A nanobody against a MarR-type protein from Liquorilactobacillus

The target was a Liquorilactobacillus protein containing a MarR-type helix-turn-helix domain, and the binder was a nanobody of 114 residues. None of the designs was made or assayed; all structures and effects on binding were computed.

Target sequence: MVDLKKAYYSLYDKIMAEQLKQESALKIPFENITPNDEFYLDILYRHKGITLSEFASLAKVTKPGATHIITRFEKLGAVYRTQSSTDKRVYHLELNSALITYYQKSYQIFDDIFRKMELCLKPDEVSFLIDLFKKMEGVL

Starting nanobody: QVQLQESGGGLVQAGGSLRLSCAASGSLTSNPPMGWYRQAPGKQREFVAISQPGKDFYAGSVKGRFTISRDNAKNTVYLQMNSLEPEDTAVYYCNVVNDFKQYWGQGTQVTVSA

Backbone model:
């Protein structure tokens, strides 16, 4: 008897295991980066060129808290400030390029896993699977 | 594996200049970020300057006085340090981030006397 729930968990577990395997080969290129630090750096990656005030809002920290976080990253060489060309009082936050590459590859891992799975399917099987996903999404 | 060799440190009077060099050898990716950090006695190592694709960056305390430059053909980064102050006294370390790993030189002492 075919069990959709069991098949889903089997595929899900394999996708997660592959993602963790590939992510473990990809190391953040700075020492002593905590999980909270990775959260903050990820915000800076996803929201390029934001100000300190915008970072504080997105990270849901106070402005003094944001200053502390960013100053520590500046001393590590992970984050830099760039003065706005139109307003000298405004500074934009930028990442070390190795961090940009790290996050680009980290986000690409999920895409690569799905590309690999699609290669074992015929084009009409991929189209059919997409239609099934949409159908299931419609009842949630 | 990457090896870094610094040179150019020394003793200089306040207001003077020094030029640091760092040559990288080994298996380097294309145009990795390379730069300089420093560590004063009793303090943590801190960022000074970096050369990376698109733009160079400086710590606020050295902006306008220090200039980083790079010879990609030689995998060498330079730090021109002008208007040196006693507060610039530190061991200066070359850094490269290559293939998701930081590499450090042995450091070169810069001492700025009053």
């Amino acid at each position: 008897m075919v069990d959709l729930k069991k098949a889903y968990y089997s595929l899900y577990d394999k996708i997660m295991a592959e993602q963790l395997k590939q992510e473990s080969a990809l190391k953040i290129p700075f020492e002593n980066i905590t999980p909270n630090d990775e959260f903050y750096l990820d915000i800076l990656y996803r929201h390029k060129g934001i100000t300190l005030s915008e970072f504080a809002s997105l990270a849901k920290v106070t402005k003094p808290g944001a200053t502390h976080i960013i100053t520590r990253f500046e001393k590590l060489g992970a984050v830099y400030r760039t003065q706005s060309s139109t307003d000298k009082r405004v500074y934009h936050l930028e990442l070390n390029s190795a961090l940009i590459t790290y996050y680009q590859k980290s986000y690409q891992i999920f895409d690569d896993i799905f590309r690999k799975m699609e290669l074992c399917l015929k084009p009409d099987e991929v189209s059919f699977l997409i239609d099934l996903f949409k159908k299931m999404e419609g009842v949630l | 594996q990457v090896q870094l060799q610094e040179s150019g440190g020394g003793l200089v009077q306040a207001g003077g200049s020094l030029r640091l060099s760092c040559a990288a050898s080994g298996s380097l990716t294309s145009n990795p970020p390379m730069g300089w950090y420093r560590q004063a006695p009793g303090k943590q190592r801190e960022f000074v300057a970096i050369s990376q694709p698109g733009k160079d960056f400086y710590a606020g305390s050295v902006k306008g006085r220090f200039t980083i430059s790079r010879d990609n053909a030689k995998n060498t980064v330079y730090l021109q340090m002008n208007s040196l102050e006693p507060e610039d006294t530190a061991v200066y370390y070359c850094n490269v981030v290559n293939d998701f790993k930081q590499y450090w030189g042995q450091g070169t002492q810069v001492t700025v006397s009053a």

Residues were numbered sequentially along each chain, with no antibody numbering scheme. The site on the target combined helical residues (including K75, L76, S97, A98, T101, Y102 and K105), strand residues (Y80, T82 and E94) and loop residues (including L26, P29, F30, G77 and N96).

In the starting model, the nanobody's framework residues Y37 and F47 hydrogen-bonded to the backbone of target L76 and K75, respectively. Binder F47, I50 and F57 gathered around target Y80, while CDR3 lay against target P29 and the helix bearing T101. Each step altered the parent, meaning the best design up to that point.

The first step was F100->G, and with it the binder was predicted to bind the target worse. In the parent, this CDR3 phenylalanine packed against target L26, T101, Y102 and K105. The glycine variant could not be placed on the target with confidence. Glycine removes the whole side chain and loosens the backbone, and either effect could have contributed. Phenylalanine was retained.

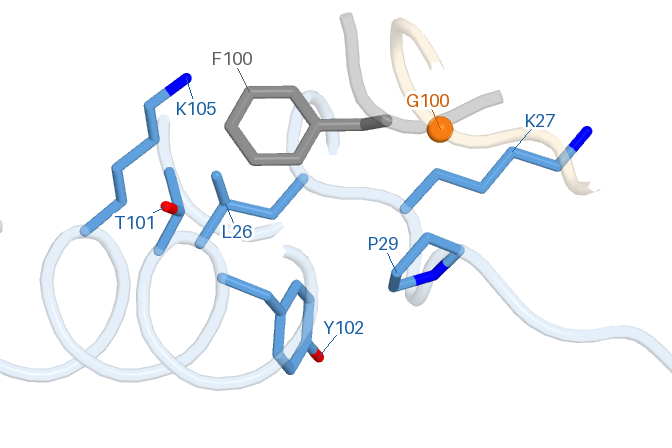
F100->G is shown with the old side chain in gray, the new residue in orange and target residues, including L26, T101, Y102 and K105, in blue. The close-ups each come from a single predicted structure, whose polar contacts are dashed; some don't hold up in repeat predictions, and the text doesn't count them.

Against the parent, F57->W likely lost on binding. This CDR2 phenylalanine rested on the target's strand residues Y80 and E94, and with tryptophan no reliable complex emerged. The substitution preserved aromatic character, so the larger, differently shaped indole may have fitted this surface poorly. It was not kept.

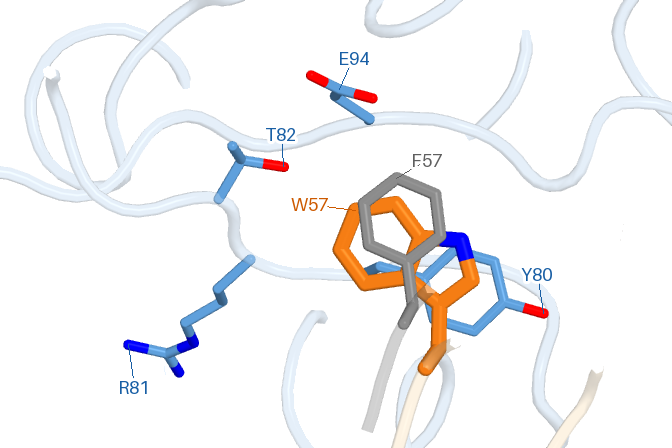
F57->W is shown beside target Y80, R81, T82 and E94.

Binding was next assessed for V97->A, and the variant was predicted to bind less strongly than the parent. Binder V97, in CDR3, touched target P29 and A98, both nonpolar. Alanine left the binding mode uncertain, plausibly because a lone methyl group reached too little of that patch, and the parent stood.

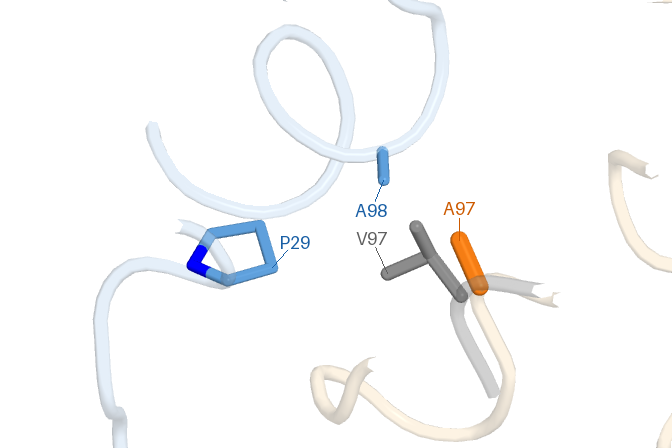
V97->A, laid onto the parent's pose, is shown with target P29 and A98.

When V97->L was made, the binder was expected to bind worse. Leucine offered more hydrocarbon to target P29 and A98, yet it gave no dependable pose and was discarded. Added hydrophobic bulk was apparently not sufficient here, which suggested that the shape of the side chain also mattered.

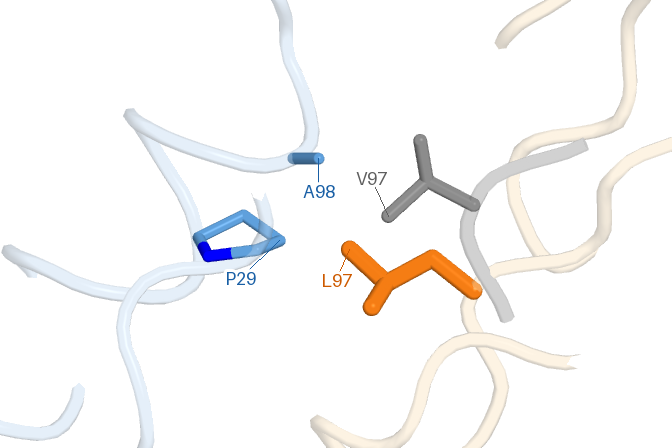
V97->L is shown with target P29 and A98.

Compared with the parent, P53->E in CDR2 likely weakened binding. The proline only grazed target S97, and the glutamate variant had no well-defined placement, so the contacts did not explain the loss. Proline may have helped to hold the loop in shape, or a charge may have been unwelcome at that spot. The proline stayed.

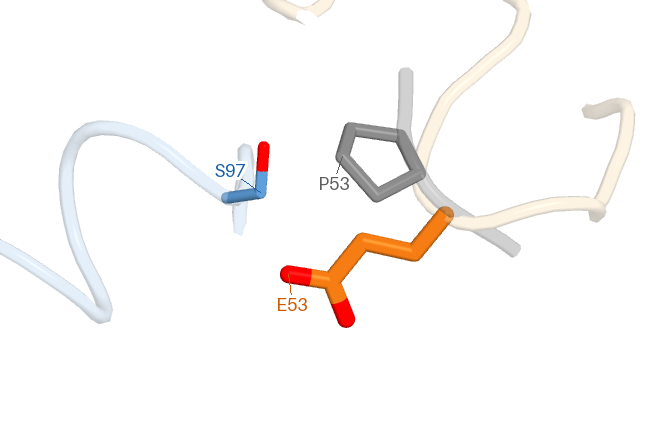
P53->E is shown near target S97.

The Q52->L variant was computed to bind less strongly than the parent. This CDR2 glutamine hydrogen-bonded to the backbone of target L95 and S97 and packed against N96 and S97. Leucine is of similar size, but its side chain cannot form hydrogen bonds, and it may have left those polar groups without a partner. The variant found no convincing position on the target and was dropped.

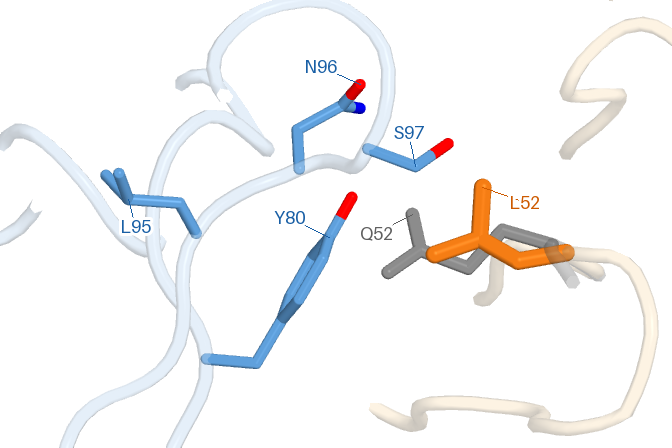
Q52->L, laid onto the parent's pose, is shown with target Y80, L95, N96 and S97.

With P32->D in CDR1, the binder was predicted to bind better. Neither proline nor aspartate made steady contact with the target, and elsewhere binder Q102 lost its packing against target F30. The contacts therefore did not account for the gain, although a change in loop conformation or overall charge could have acted indirectly. This variant became the parent.

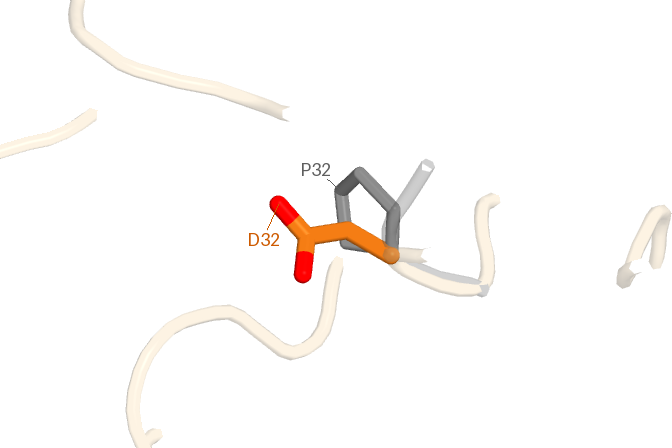
P32->D is shown with no target residue close enough to be drawn.

Against the new parent, K55->Y likely lost on binding by a wide margin. The CDR2 lysine merely brushed target T82, but with tyrosine the complex could no longer be modelled with confidence. So light a contact hardly explained so large a loss. The substitution both added a bulky ring and removed a positive charge, and it was rejected.

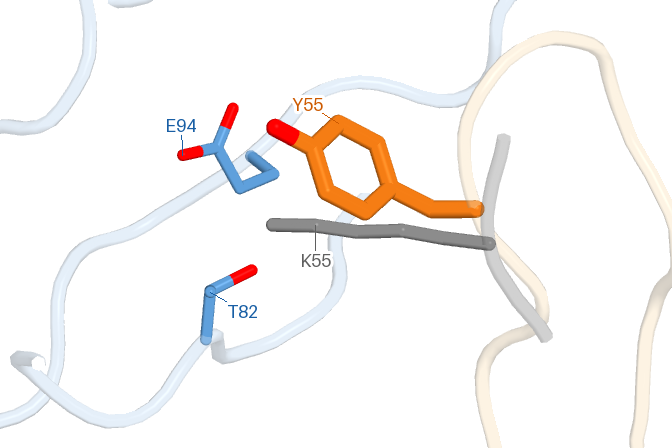
K55->Y is shown near target T82 and E94.

When K55->L was assessed, its predicted binding was far weaker than the parent's. Leucine likewise gave no trustworthy pose, which made ring bulk an unlikely sole cause of the previous result. Both replacements traded a charged side chain for a more hydrophobic one. Lysine, which was retained, may have supplied a longer-range attraction to target E94, or simply suited a position exposed to water.

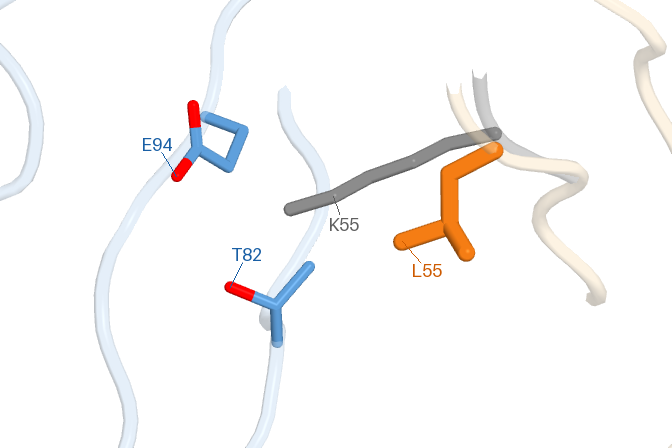
K55->L is shown near target T82 and E94.

With F57->Y, the binder was expected to bind worse. Tyrosine added only a hydroxyl to the ring that lay against target Y80 and E94, yet the placement of the nanobody became uncertain. Taken with the tryptophan result, this suggested little tolerance for extra size or polarity on that ring. Phenylalanine remained.

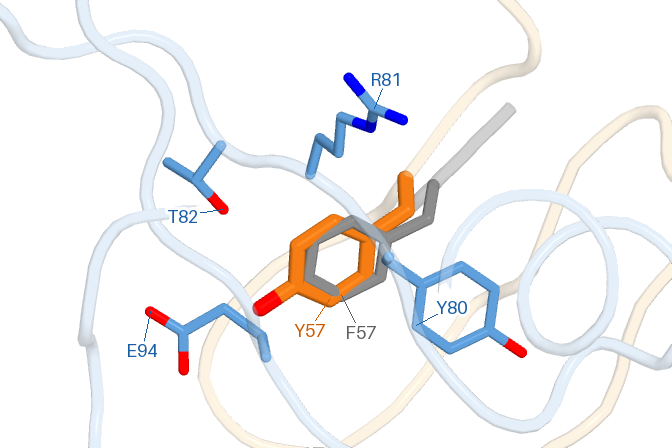
F57->Y is shown beside target Y80, R81, T82 and E94.

Set against the parent, F100->L likely won on binding. Leucine preserved the packing against target T101 and Y102, gave up L26 and K105, and picked up P29. An aromatic ring was thus dispensable in the model, and a branched aliphatic side chain may have settled more comfortably between the target's loop and helix. The substitution was carried forward alongside binder D32.

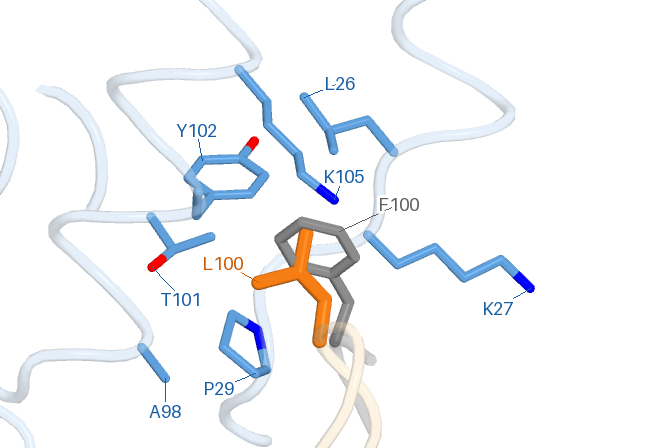
F100->L is shown among target L26, P29, T101, Y102 and K105.

The L100->V variant was modelled as binding less strongly than the parent. Valine lost the packing against target T101 and Y102 and only skimmed I28 and P29, and the nanobody shifted. Binder V97 and Q102 gained contact with target F30, and Q102 formed a hydrogen bond to the backbone of target L76. In exchange, binder Y37 lost its hydrogen bond and packing with target L76, and binder F47 lost its backbone hydrogen bond with target K75. Valine was probably too short to reach the helix, with consequences extending to the framework. Leucine was kept.

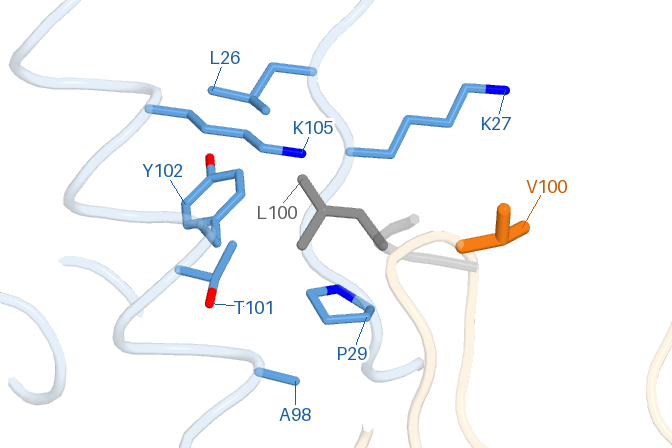
L100->V is shown among target L26, P29, A98, T101 and Y102.

When V97->F was made, the binder was predicted to bind better. Phenylalanine maintained valine's contacts with target P29 and A98 and extended to F30 and N96. A broad, flat ring may have covered this patch in a way that leucine could not, although leucine had been tried in an earlier parent and the comparison was therefore imperfect. F97 joined D32 and L100 in the parent.

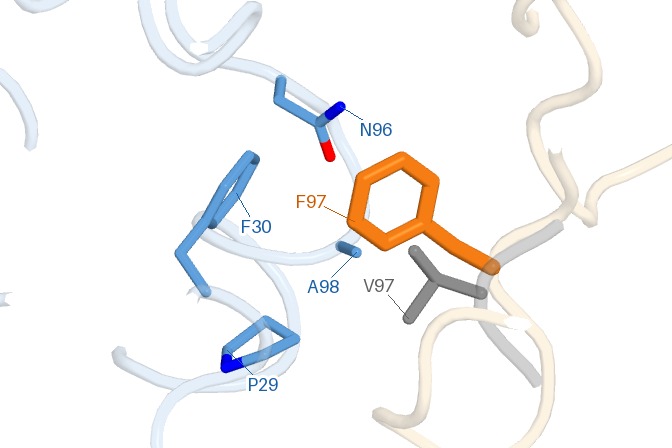
V97->F is shown with target P29, F30, N96 and A98.

Against that parent, F97->P likely lost heavily on binding. The ring that had lain against target P29, F30, N96 and A98 was gone, and no credible complex was obtained. Proline also restricts the backbone and lacks an amide hydrogen, so distortion of CDR3 may have compounded the loss of packing. The substitution was set aside.

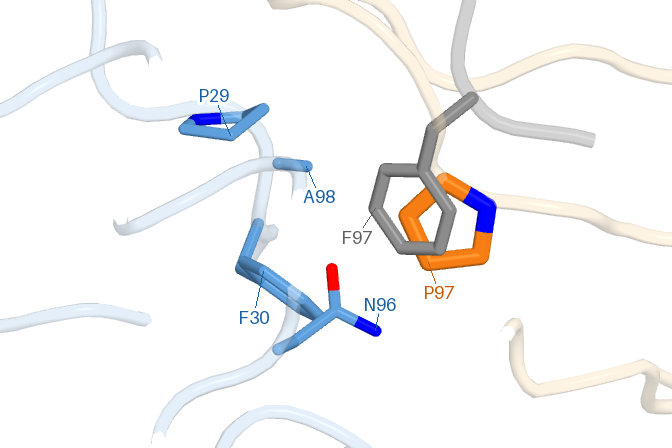
F97->P is shown with target P29, F30, N96 and A98.

Binding was assessed for Q52->E, and the variant was predicted to bind more strongly than the parent. Glutamate kept the packing and backbone hydrogen bond with target S97, relinquished L95 and N96, and formed hydrogen bonds to the side chains of target Y80 and S97 while also resting against Y80. A carboxylate is a strong acceptor for the hydroxyls of tyrosine and serine. Together with the leucine result, this pointed to hydrogen bonding as the likely role of the position. The substitution was adopted.

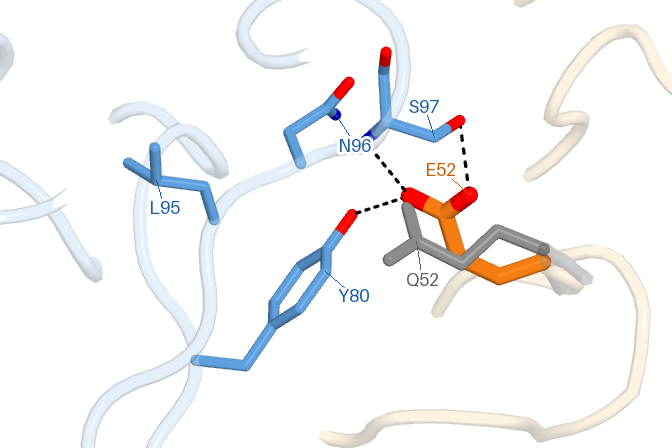
Q52->E is shown with target Y80, L95, N96 and S97.

The best design overall was P32->D + Q52->E + V97->F + F100->L. It was predicted to bind far better than the starting nanobody, and its interface was modelled with confidence.

Final nanobody: QVQLQESGGGLVQAGGSLRLSCAASGSLTSNDPMGWYRQAPGKQREFVAISEPGKDFYAGSVKGRFTISRDNAKNTVYLQMNSLEPEDTAVYYCNVFNDLKQYWGQGTQVTVSA

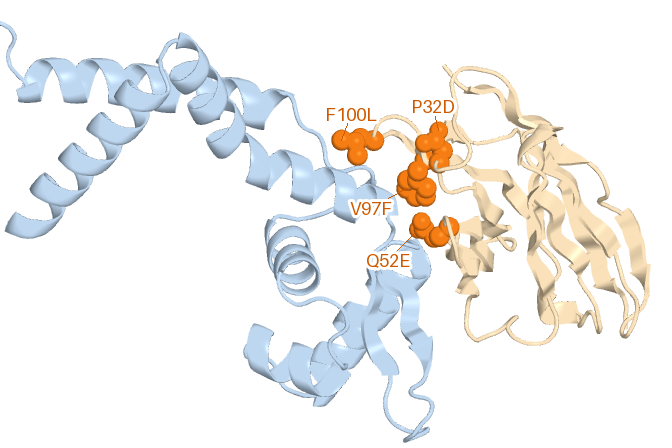
The final complex is shown with the target in pale blue, the binder in pale orange and the side chains that differ from the start as orange spheres.

In the final model, binder Y37 and F47 still hydrogen-bonded to the target backbone at L76 and K75, and binder F47, I50 and F57 still surrounded target Y80. Binder F97 covered target F30, N96 and A98, and binder L100 lay against target T101 and Y102. Neither retained its packing against target P29, whose backbone now accepted a hydrogen bond from binder Q102. Binder positions 37, 47, 50 and 102 were never varied, so their preferences remained unknown.

The predictions favored a binder with an aromatic ring at position 97, a nonpolar side chain with leucine's reach at 100, an unmodified phenyl ring at 57, and glutamate at 52 to accept hydrogen bonds from target Y80 and S97. They also favored binder D32, P53 and K55, despite little or no direct contact. They disfavored glycine or valine at 100, alanine or leucine at 97, larger or more polar rings at 57, leucine at 52 and glutamate at 53. The largest predicted losses came from proline at 97 and from exchanging the lysine at 55 for a more hydrophobic residue.